Designing an antibody against the ISY1 homolog

How can an antibody grip a surface that mixes positive charges, negative charges and hydrocarbon? This site on the pre-mRNA-splicing factor ISY1 homolog, from Bilateria, offers all three on its helices and adjoining loops. Burying a charge costs it water, so the partner must offer something in return. All structures and binding effects here are computed, not measured, and may be mistaken.

Target: MPHSQERRPFLASECNELPKAEKWRRQIISEISKKVAQIQNAGLGEFKIRDLNDEINKLLREKGHWEVRIKELGGPDYRVRI

Starting antibody Fv: VH: EVQLQESGPSLVKPSQTLSLTCSVTGDSLSSMAWSWIRKFPGNKLEYMGYIDGLGRTYYHPSLKSRISITRDTSKNQHYLQLSSVTTEDTATYYCANISLDYWGEGTLVTVSA VL: DIVLTQSPATLSVTPGDSVSLSCRASQSIDDDLHWYQQKSHESPRLLIKYASTRLSGIPSRFSGSGSGTDFTLSINSVETEDFGMYFCQQDEDSHLTFGGGTKLEIK

Predicted complex (target, then binder):
């Protein structure tokens, strides 16, 4: 039986199933949203805000790699402006 | 805006191979992942499988021995073949993209002696 | 296979009523659950993606909720054009499956 606790691959190129690639992209979006919400809370110091921004930027770069992979697999092109 | 249209015979005899074509048109014709779905009498939907942008296929386990999904990117067409059909394969067949937000009109295929 | 169980099988209502349609998954699928409407002689139409995201052009009376195993499609103040079949569908992996459907019909 498939397990619900699978890890996101380090490299997007390791993912060969389009639905899984979409799931990983959305997981990253969720992680970004949580960190953005933390920045918006009052009371954080400047170092914590800087650390969260650095983490967000790293996640945005990773999201970009997954979006390229999704397009390769025949999914939507999320990098095209609307 | 992507448009899909199914075509092929509406009547197939038992033990024969059901063969359908999906023709795709639209403004941007890029390689996409394409699905086949069927709706049985009684309003039951079955996802049959898909072919991805790299040409790999993924099939419903119950159909794996009988199904083939292929494509011709130069014609913007993809194809369904289902071998050894029985009357239980009578259904309306749809093609769609993998996200299932673009669907063809559907074509009824009846399997009858 | 991930089995999606929809209930009720048939829902009879008067226009103006508000209704809830249930979809239950046999294992957790996070929010990888989508809702479709299919009227007589038409192809399915995607209403809601990822449990709660309404597509552009879908009336605001449609909303989705849930995650994990229990999902709900809500229609606030049913209109006459809403009668038809409703399906849930999951794509947690490459073995996409549909629920058995709920028929929404006029009382």
């Amino acid at each position: 039986m498939p397990h619900s606790q699978e890890r996101r691959p380090f490299l997007a190129s390791e993912c060969n199933e389009l639905p899984k690639a979409e799931k990983w992209r959305r997981q990253i979006i969720s992680e970004i949203s949580k960190k953005v919400a933390q920045i918006q809370n009052a009371g954080l110091g400047e170092f914590k805000i800087r650390d969260l921004n650095d983490e967000i930027n790293k996640l945005l770069r990773e999201k970009g790699h997954w979006e390229v992979r999704i397009k390769e697999l025949g999914g939507p092109d999320y990098r095209v402006r609307i | 805006e992507v448009q899909l249209q199914e075509s092929g015979p509406s009547l197939v005899k038992p033990s024969q191979t059901l063969s359908l074509t999906c023709s795709v048109t639209g403004d941007s014709l890029s390689s996409m992942a394409w699905s086949w779905i069927r709706k049985f009498p009684g309003n039951k939907l079955e996802y049959m499988g898909y072919i991805d942008g790299l040409g790999r296929t993924y099939y419903h386990p119950s159909l794996k021995s009988r199904i083939s999904i292929t494509r011709d990117t130069s014609k913007n067409q993809h194809y369904l073949q289902l071998s050894s059909v029985t009357t239980e394969d009578t259904a309306t067949y749809y093609c769609a993209n993998i996200s299932l937000d673009y669907w063809g009109e559907g074509t009824l295929v009846t399997v009858s002696a | 296979d991930i089995v999606l169980t929809q209930s009720p099988a048939t829902l009879s209502v008067t226009p103006g009523d508000s209704v809830s349609l249930s979809c239950r998954a046999s294992q957790s699928i996070d929010d990888d659950l989508h809702w479709y409407q299919q009227k007589s002689h038409e192809s399915p139409r995607l209403l809601i993606k990822y449990a709660s995201t309404r597509l552009s052009g879908i009336p605001s009376r449609f909303s989705g909720s849930g995650s994990g195993t229990d999902f709900t499609l809500s229609i606030n103040s049913v209109e006459t054009e809403d009668f038809g079949m409703y399906f849930c569908q999951q794509d947690e992996d490459s073995h996409l499956t549909f629920g058995g459907g709920t028929k929404l019909e006029i009382k």

Numbering runs sequentially along each chain. Residues marked heavy-chain or light-chain belong to the antibody, and the partners they touch belong to the target. Each variant is compared with the reference, the best design so far.

1. What does light-chain E92Y do to a glutamate that forms salt bridges with Lys20 and Lys23 but lies near the like-charged Glu6? The variant is predicted to bind far worse. No reliable pose emerges, suggesting that pairing with the lysines outweighs any repulsion from Glu6.

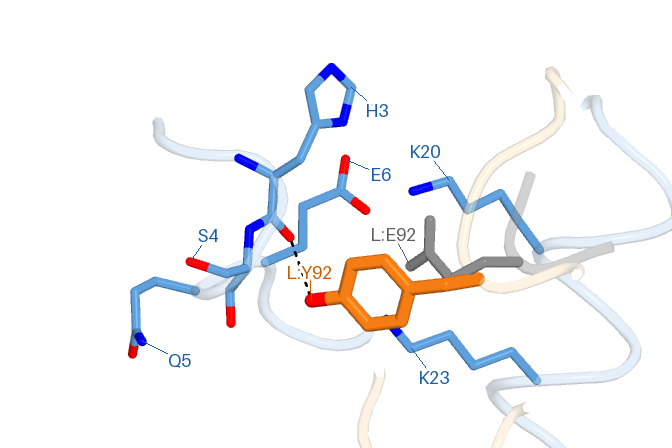
Light-chain E92Y near target Glu6, Lys20 and Lys23, with the old side chain gray, the new one orange and target residues blue. These views use one predicted model apiece and draw its polar contacts as dashes; only those that persist from model to model count as bonds in the text.

2. How about heavy-chain A33W/L54E with light-chain Y50K? Ala33 rests on Gly74 and shares a backbone hydrogen bond with it, Leu54 lies against Leu73, and Tyr50 against Arg26. This variant scores far below the reference and has no dependable pose. Crowding at Gly74, a charge against leucine, or lysine facing arginine could each be responsible.

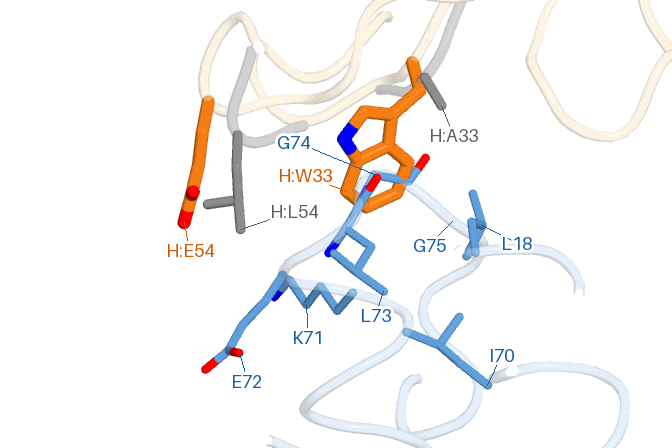
Heavy-chain A33W/L54E overlaid on the reference pose, near target Leu73 and Gly74.

3. What follows from heavy-chain D52F with light-chain D30E/Y50E? Asp52 grazes Asn16 and Leu73, Asp30 pairs with Lys23, and Tyr50 meets Arg26. The modelled interaction gets much weaker. With the pose uncertain, blame cannot be assigned, but offering Arg26 an opposite charge does not save this combination.

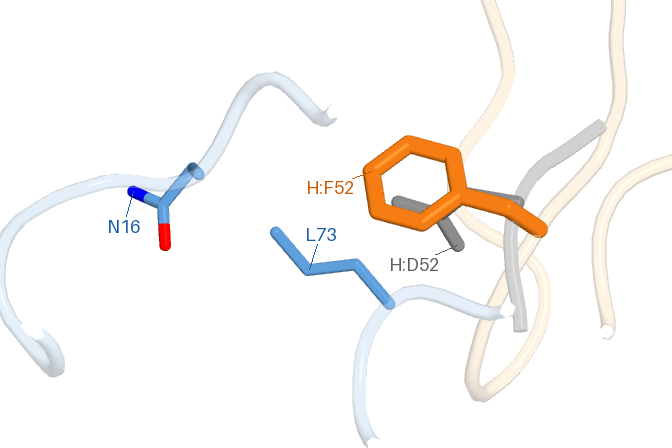
Heavy-chain D52F overlaid on the reference pose, near target Asn16 and Leu73.

4. And light-chain Y50A alone, removing the ring that lies against Arg26? Predicted binding is far worse, and the antibody finds no settled position. The ring itself probably matters, since an aromatic face suits arginine's flat, charged group. Its loss could also account for the previous two outcomes.

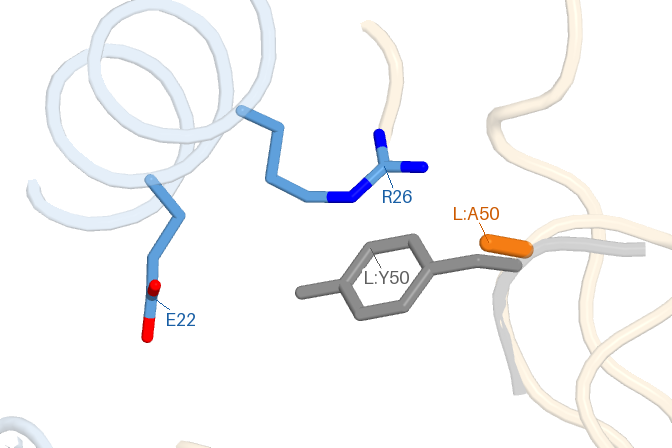
Light-chain Y50A near target Glu22 and Arg26.

5. What happens with heavy-chain G53I/S99H and light-chain S94K? Gly53 hydrogen-bonds to Leu73 through the backbone, Ser99 brushes Pro76, and Ser94 nestles against Glu17, hydrogen-bonding through both backbone and side chain. The variant falls far below the reference, without a trustworthy pose. All three residues grow, so crowding is plausible, though its location is unclear.

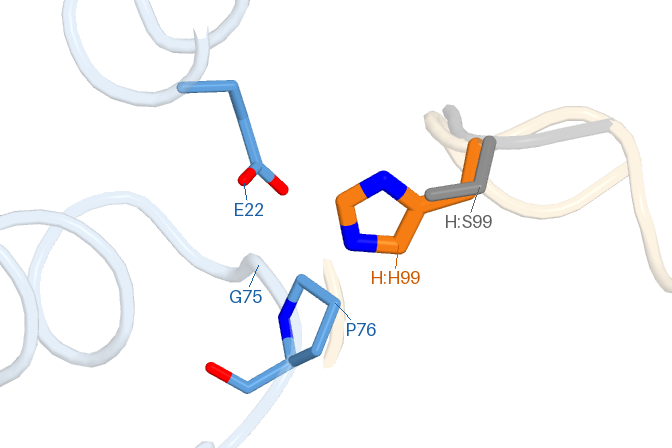
Heavy-chain S99H overlaid on the reference pose, near target Glu22, Gly75 and Pro76.

6. Does heavy-chain M32K matter, when the methionine only skims Gly74? The variant is predicted to bind better and becomes the reference. Lys32 also only skims Gly74, so the contacts do not explain the gain.

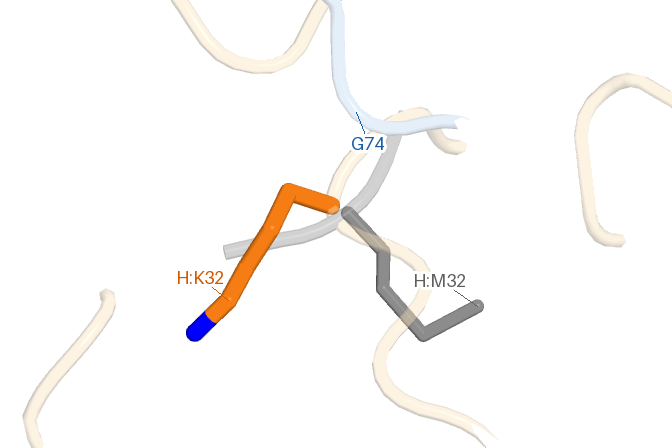
Heavy-chain M32K near target Gly74.

7. What about light-chain S28N/Y50I/D93Y? Ser28 has no lasting contact, Tyr50 lies on Arg26, and Asp93 leans on Lys20. The modelled interaction weakens greatly, leaving no credible pose. Losing the Tyr50 ring may be explanation enough, so we learn little about the other two substitutions.

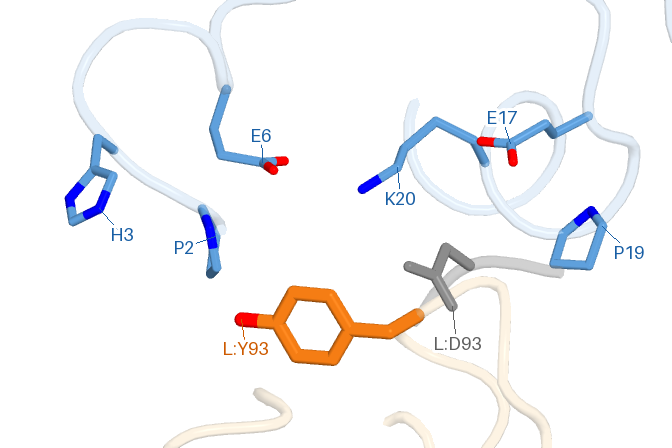
Light-chain D93Y near target Glu17, Pro19 and Lys20.

8. How does heavy-chain S30D/Y50N fare with light-chain S94F? Ser30 makes no regular contact, the heavy-chain Tyr50 rests on Pro19, and Ser94 holds Glu17. The variant is predicted to bind much more weakly. Its pose is unresolved, and either stripping a ring from Pro19 or taking a hydroxyl from Glu17 might be the cause.

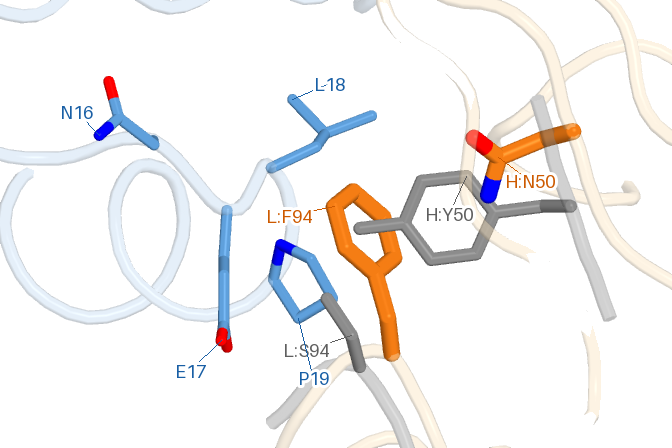
Light-chain S94F and heavy-chain Y50N near target Asn16, Glu17, Leu18 and Pro19.

9. What does heavy-chain G53H do alone, where glycine's backbone bonds to Leu73? It scores far below the reference, with no convincing pose. A backbone hydrogen bond requires a close approach, which probably leaves too little room for a ring.

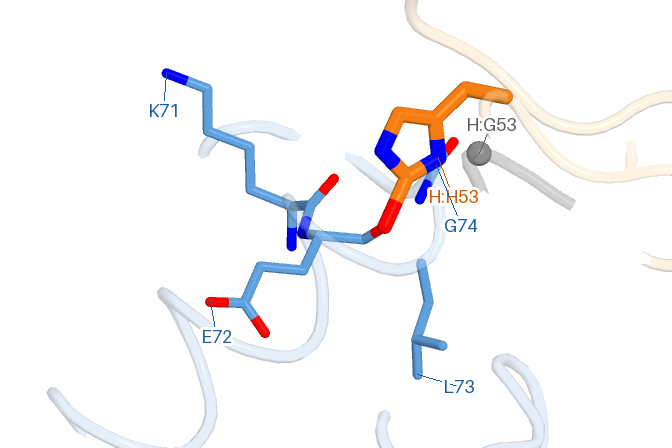
Heavy-chain G53H near target Lys71, Glu72, Leu73 and Gly74.

10. And heavy-chain I98F, where isoleucine sits against Leu18? The modelled interaction gets stronger, and the substitution is kept. Phe98 reaches both Leu18 and Pro19, so its broader face probably covers more of this nonpolar patch.

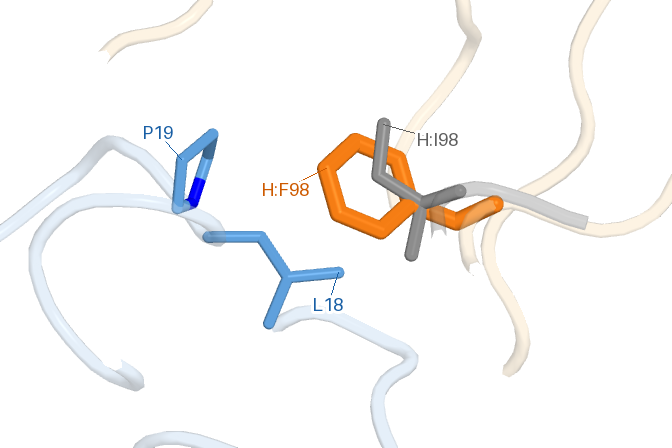
Heavy-chain I98F near target Leu18 and Pro19.

11. What comes of heavy-chain K32I/G53D/F98Y? Lys32 grazes Gly74 and Gly75, Gly53 bonds to Leu73, and Phe98 covers Leu18 and Pro19. The variant is predicted to bind far worse and lacks a reliable pose. Aspartate in the close quarters beside Leu73 is a suspect, but the earlier gain from Lys32 is also surrendered.

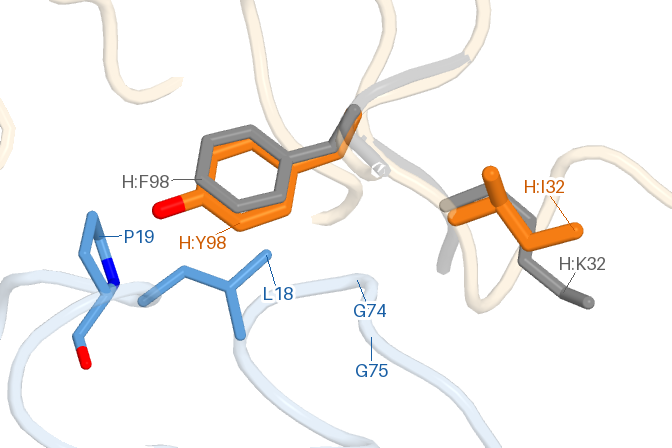
Heavy-chain F98Y/K32I overlaid on the reference pose, near target Leu18, Pro19, Gly74 and Gly75.

12. How does heavy-chain G53A/Y58F/F98Y compare? Gly53 bonds to Leu73, Phe98 covers Leu18 and Pro19, and Tyr58 rests on Glu17 while hydrogen-bonding to the Asn16 backbone. It scores about level, so the reference stays. Ala53 keeps the backbone bond and adds packing on Leu73, Tyr98 covers the same patch, and Phe58 keeps Glu17 but loses the bond to Asn16. Elsewhere, heavy-chain Tyr50 gains contact with Leu18 and Pro19, while light-chain Asp30 loses Lys23 and light-chain Glu92 moves away from Lys20 and Glu6. Gains and losses may cancel.

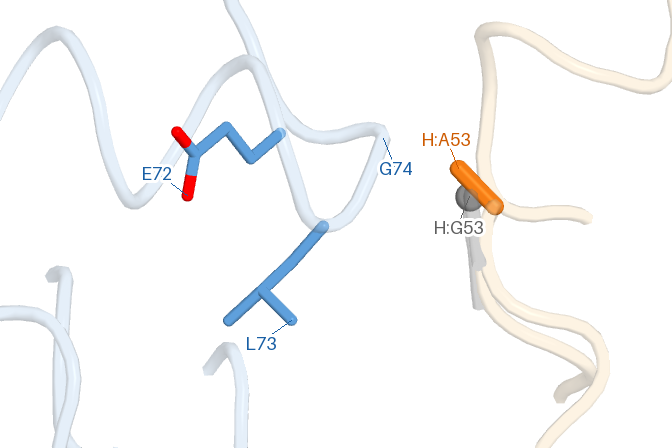
Heavy-chain G53A near target Glu72, Leu73 and Gly74.

13. What of heavy-chain S31K with light-chain D91S/D93N? All three make only glancing contacts in the reference: Ser31 with Lys71 and Gly74, Asp91 with Pro19, and Asp93 with Glu17, Pro19 and Lys20. The variant is predicted to bind more tightly, and all three substitutions are carried forward. The new contacts are just as faint and offer no explanation. Removing negative charge near Glu17 and Pro19 may help, but no substitution is tested alone.

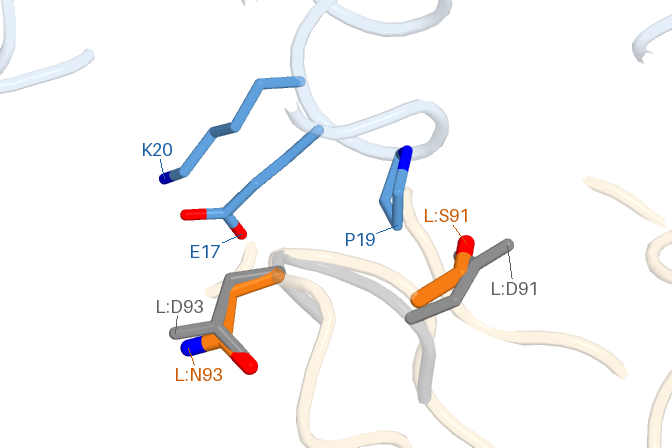
Light-chain D93N/D91S near target Glu17, Pro19 and Lys20.

14. What results from light-chain D30E/S91D/S94Y? Asp30 pairs with Lys23, Ser91 brushes Pro19, and Ser94 hydrogen-bonds to Glu17. The modelled interaction becomes much weaker. Glu30 hardly reaches Lys23, Asp91 has no steady partner, and Tyr94 merely grazes Glu17 and Pro19. Light-chain Glu92 also loses its salt bridge and backbone bond to Lys20. The larger residues may disturb a closely fitted polar network, though the restored charge at 91 could contribute.

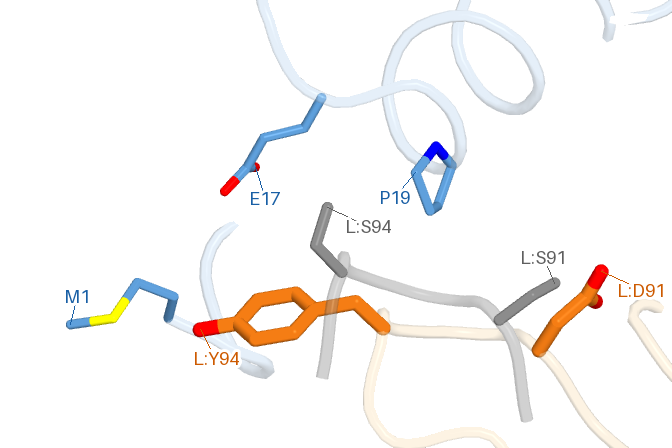
Light-chain S94Y/S91D near target Met1, Glu17 and Pro19.

15. What does heavy-chain G53A/S99Y/L100G bring? Gly53 bonds to Leu73, Ser99 just reaches Pro76, and Leu100 has no consistent contact. The variant scores above the reference and replaces it. Tyr99 lies against Leu18, Glu22, Gly75 and Pro76 and hydrogen-bonds to Glu22. Ala53 keeps its backbone bond and rests on Leu73, Gly100 stays clear of the target, and heavy-chain Ala33 no longer packs against Gly74. Tyrosine's combination of ring and hydroxyl seems well suited to this mixed surface, although the credit belongs to the set.

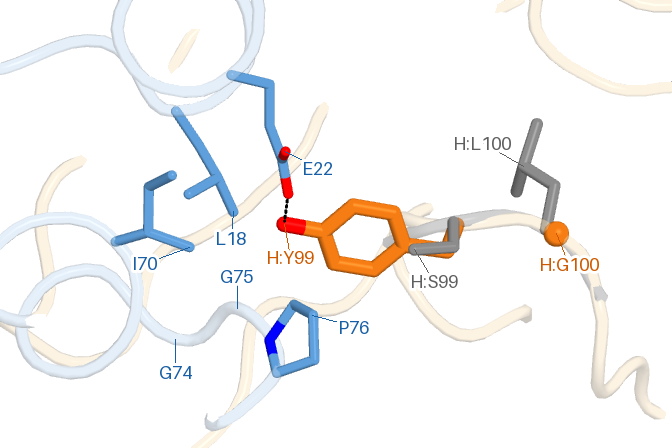
Heavy-chain S99Y/L100G near target Leu18, Glu22, Gly75 and Pro76.

16. Does heavy-chain T57A make a difference, given that the threonine has no steady partner? Predicted binding is essentially unchanged, and the reference stands. Alanine finds no partner either, consistent with a side chain outside the interface.

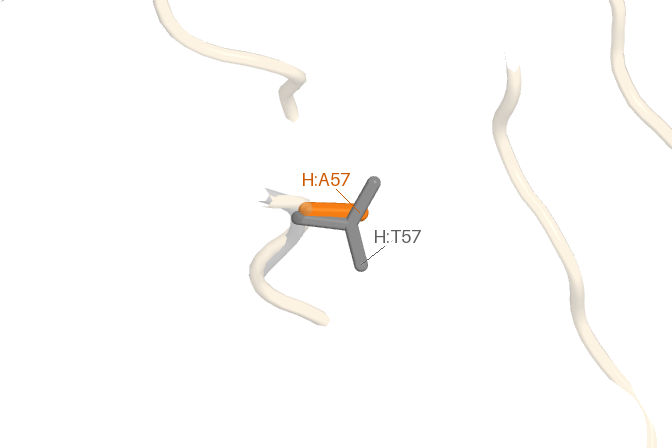
Heavy-chain T57A, with no target residue close enough to draw.

17. And heavy-chain R56H with light-chain H95S/L96M? Arg56 rests on Asn16 near the like-charged Arg69, while His95 and Leu96 make no lasting contact. The variant scores about the same and is not adopted. His56 keeps Asn16 without the repulsion, Met96 reaches Pro19, and Ser95 stays unengaged. Heavy-chain Asp52 and Leu54 gain contact with Leu73, but heavy-chain Ala33 loses its backbone bond to Gly74, perhaps offsetting these gains.

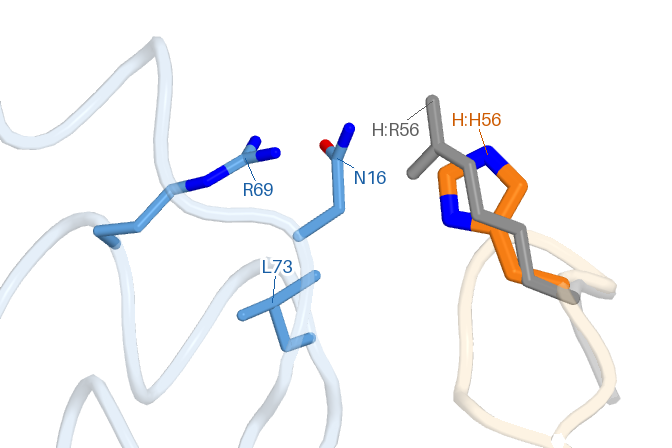
Heavy-chain R56H near target Asn16, Arg69 and Leu73.

The best design is variant 15, which carries heavy-chain S31K/M32K/G53A/I98F/S99Y/L100G and light-chain D91S/D93N. It is predicted to bind far better than the start, and its modelled interface is confident.

Final antibody Fv: VH: EVQLQESGPSLVKPSQTLSLTCSVTGDSLSKKAWSWIRKFPGNKLEYMGYIDALGRTYYHPSLKSRISITRDTSKNQHYLQLSSVTTEDTATYYCANFYGDYWGEGTLVTVSA VL: DIVLTQSPATLSVTPGDSVSLSCRASQSIDDDLHWYQQKSHESPRLLIKYASTRLSGIPSRFSGSGSGTDFTLSINSVETEDFGMYFCQQSENSHLTFGGGTKLEIK

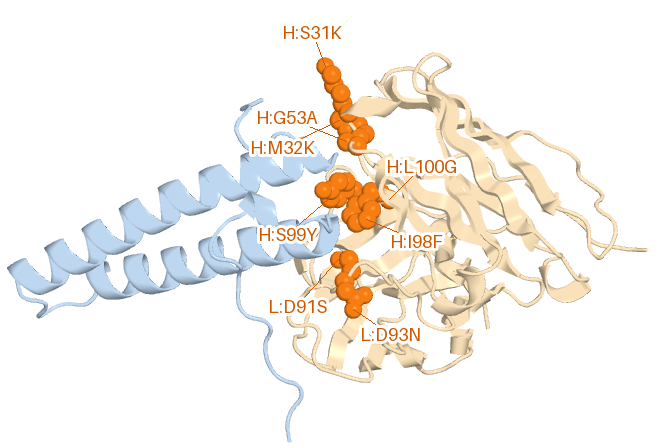
The whole final complex, with the target pale blue, the antibody pale orange, and side chains that differ from the start as orange spheres.

So what does this target want? On the light chain, the predictions favor acids facing the basic residues, with Glu92 at Lys20 and Lys23 and Asp31 at Arg26. They also favor the Tyr50 ring against Arg26 and a small hydrogen-bonding Ser94 at Glu17. On the heavy chain, they favor aromatic residues at 98 and 99, covering Leu18 and Pro19 and offering a hydroxyl to Glu22. Small residues at heavy-chain 33 and 53 allow backbone bonds to Gly74 and Leu73, while Arg56 and Tyr58 meet Asn16 and Glu17. Lysine is preferred to methionine at heavy-chain 32, for reasons the contacts leave open.

The clearest things to avoid, on these predictions, are losing the light-chain Glu92 charge, removing the light-chain Tyr50 ring, and placing a bulky side chain at heavy-chain 53. Larger residues at light-chain 94 also appear unfavorable, although they are only tested alongside other substitutions.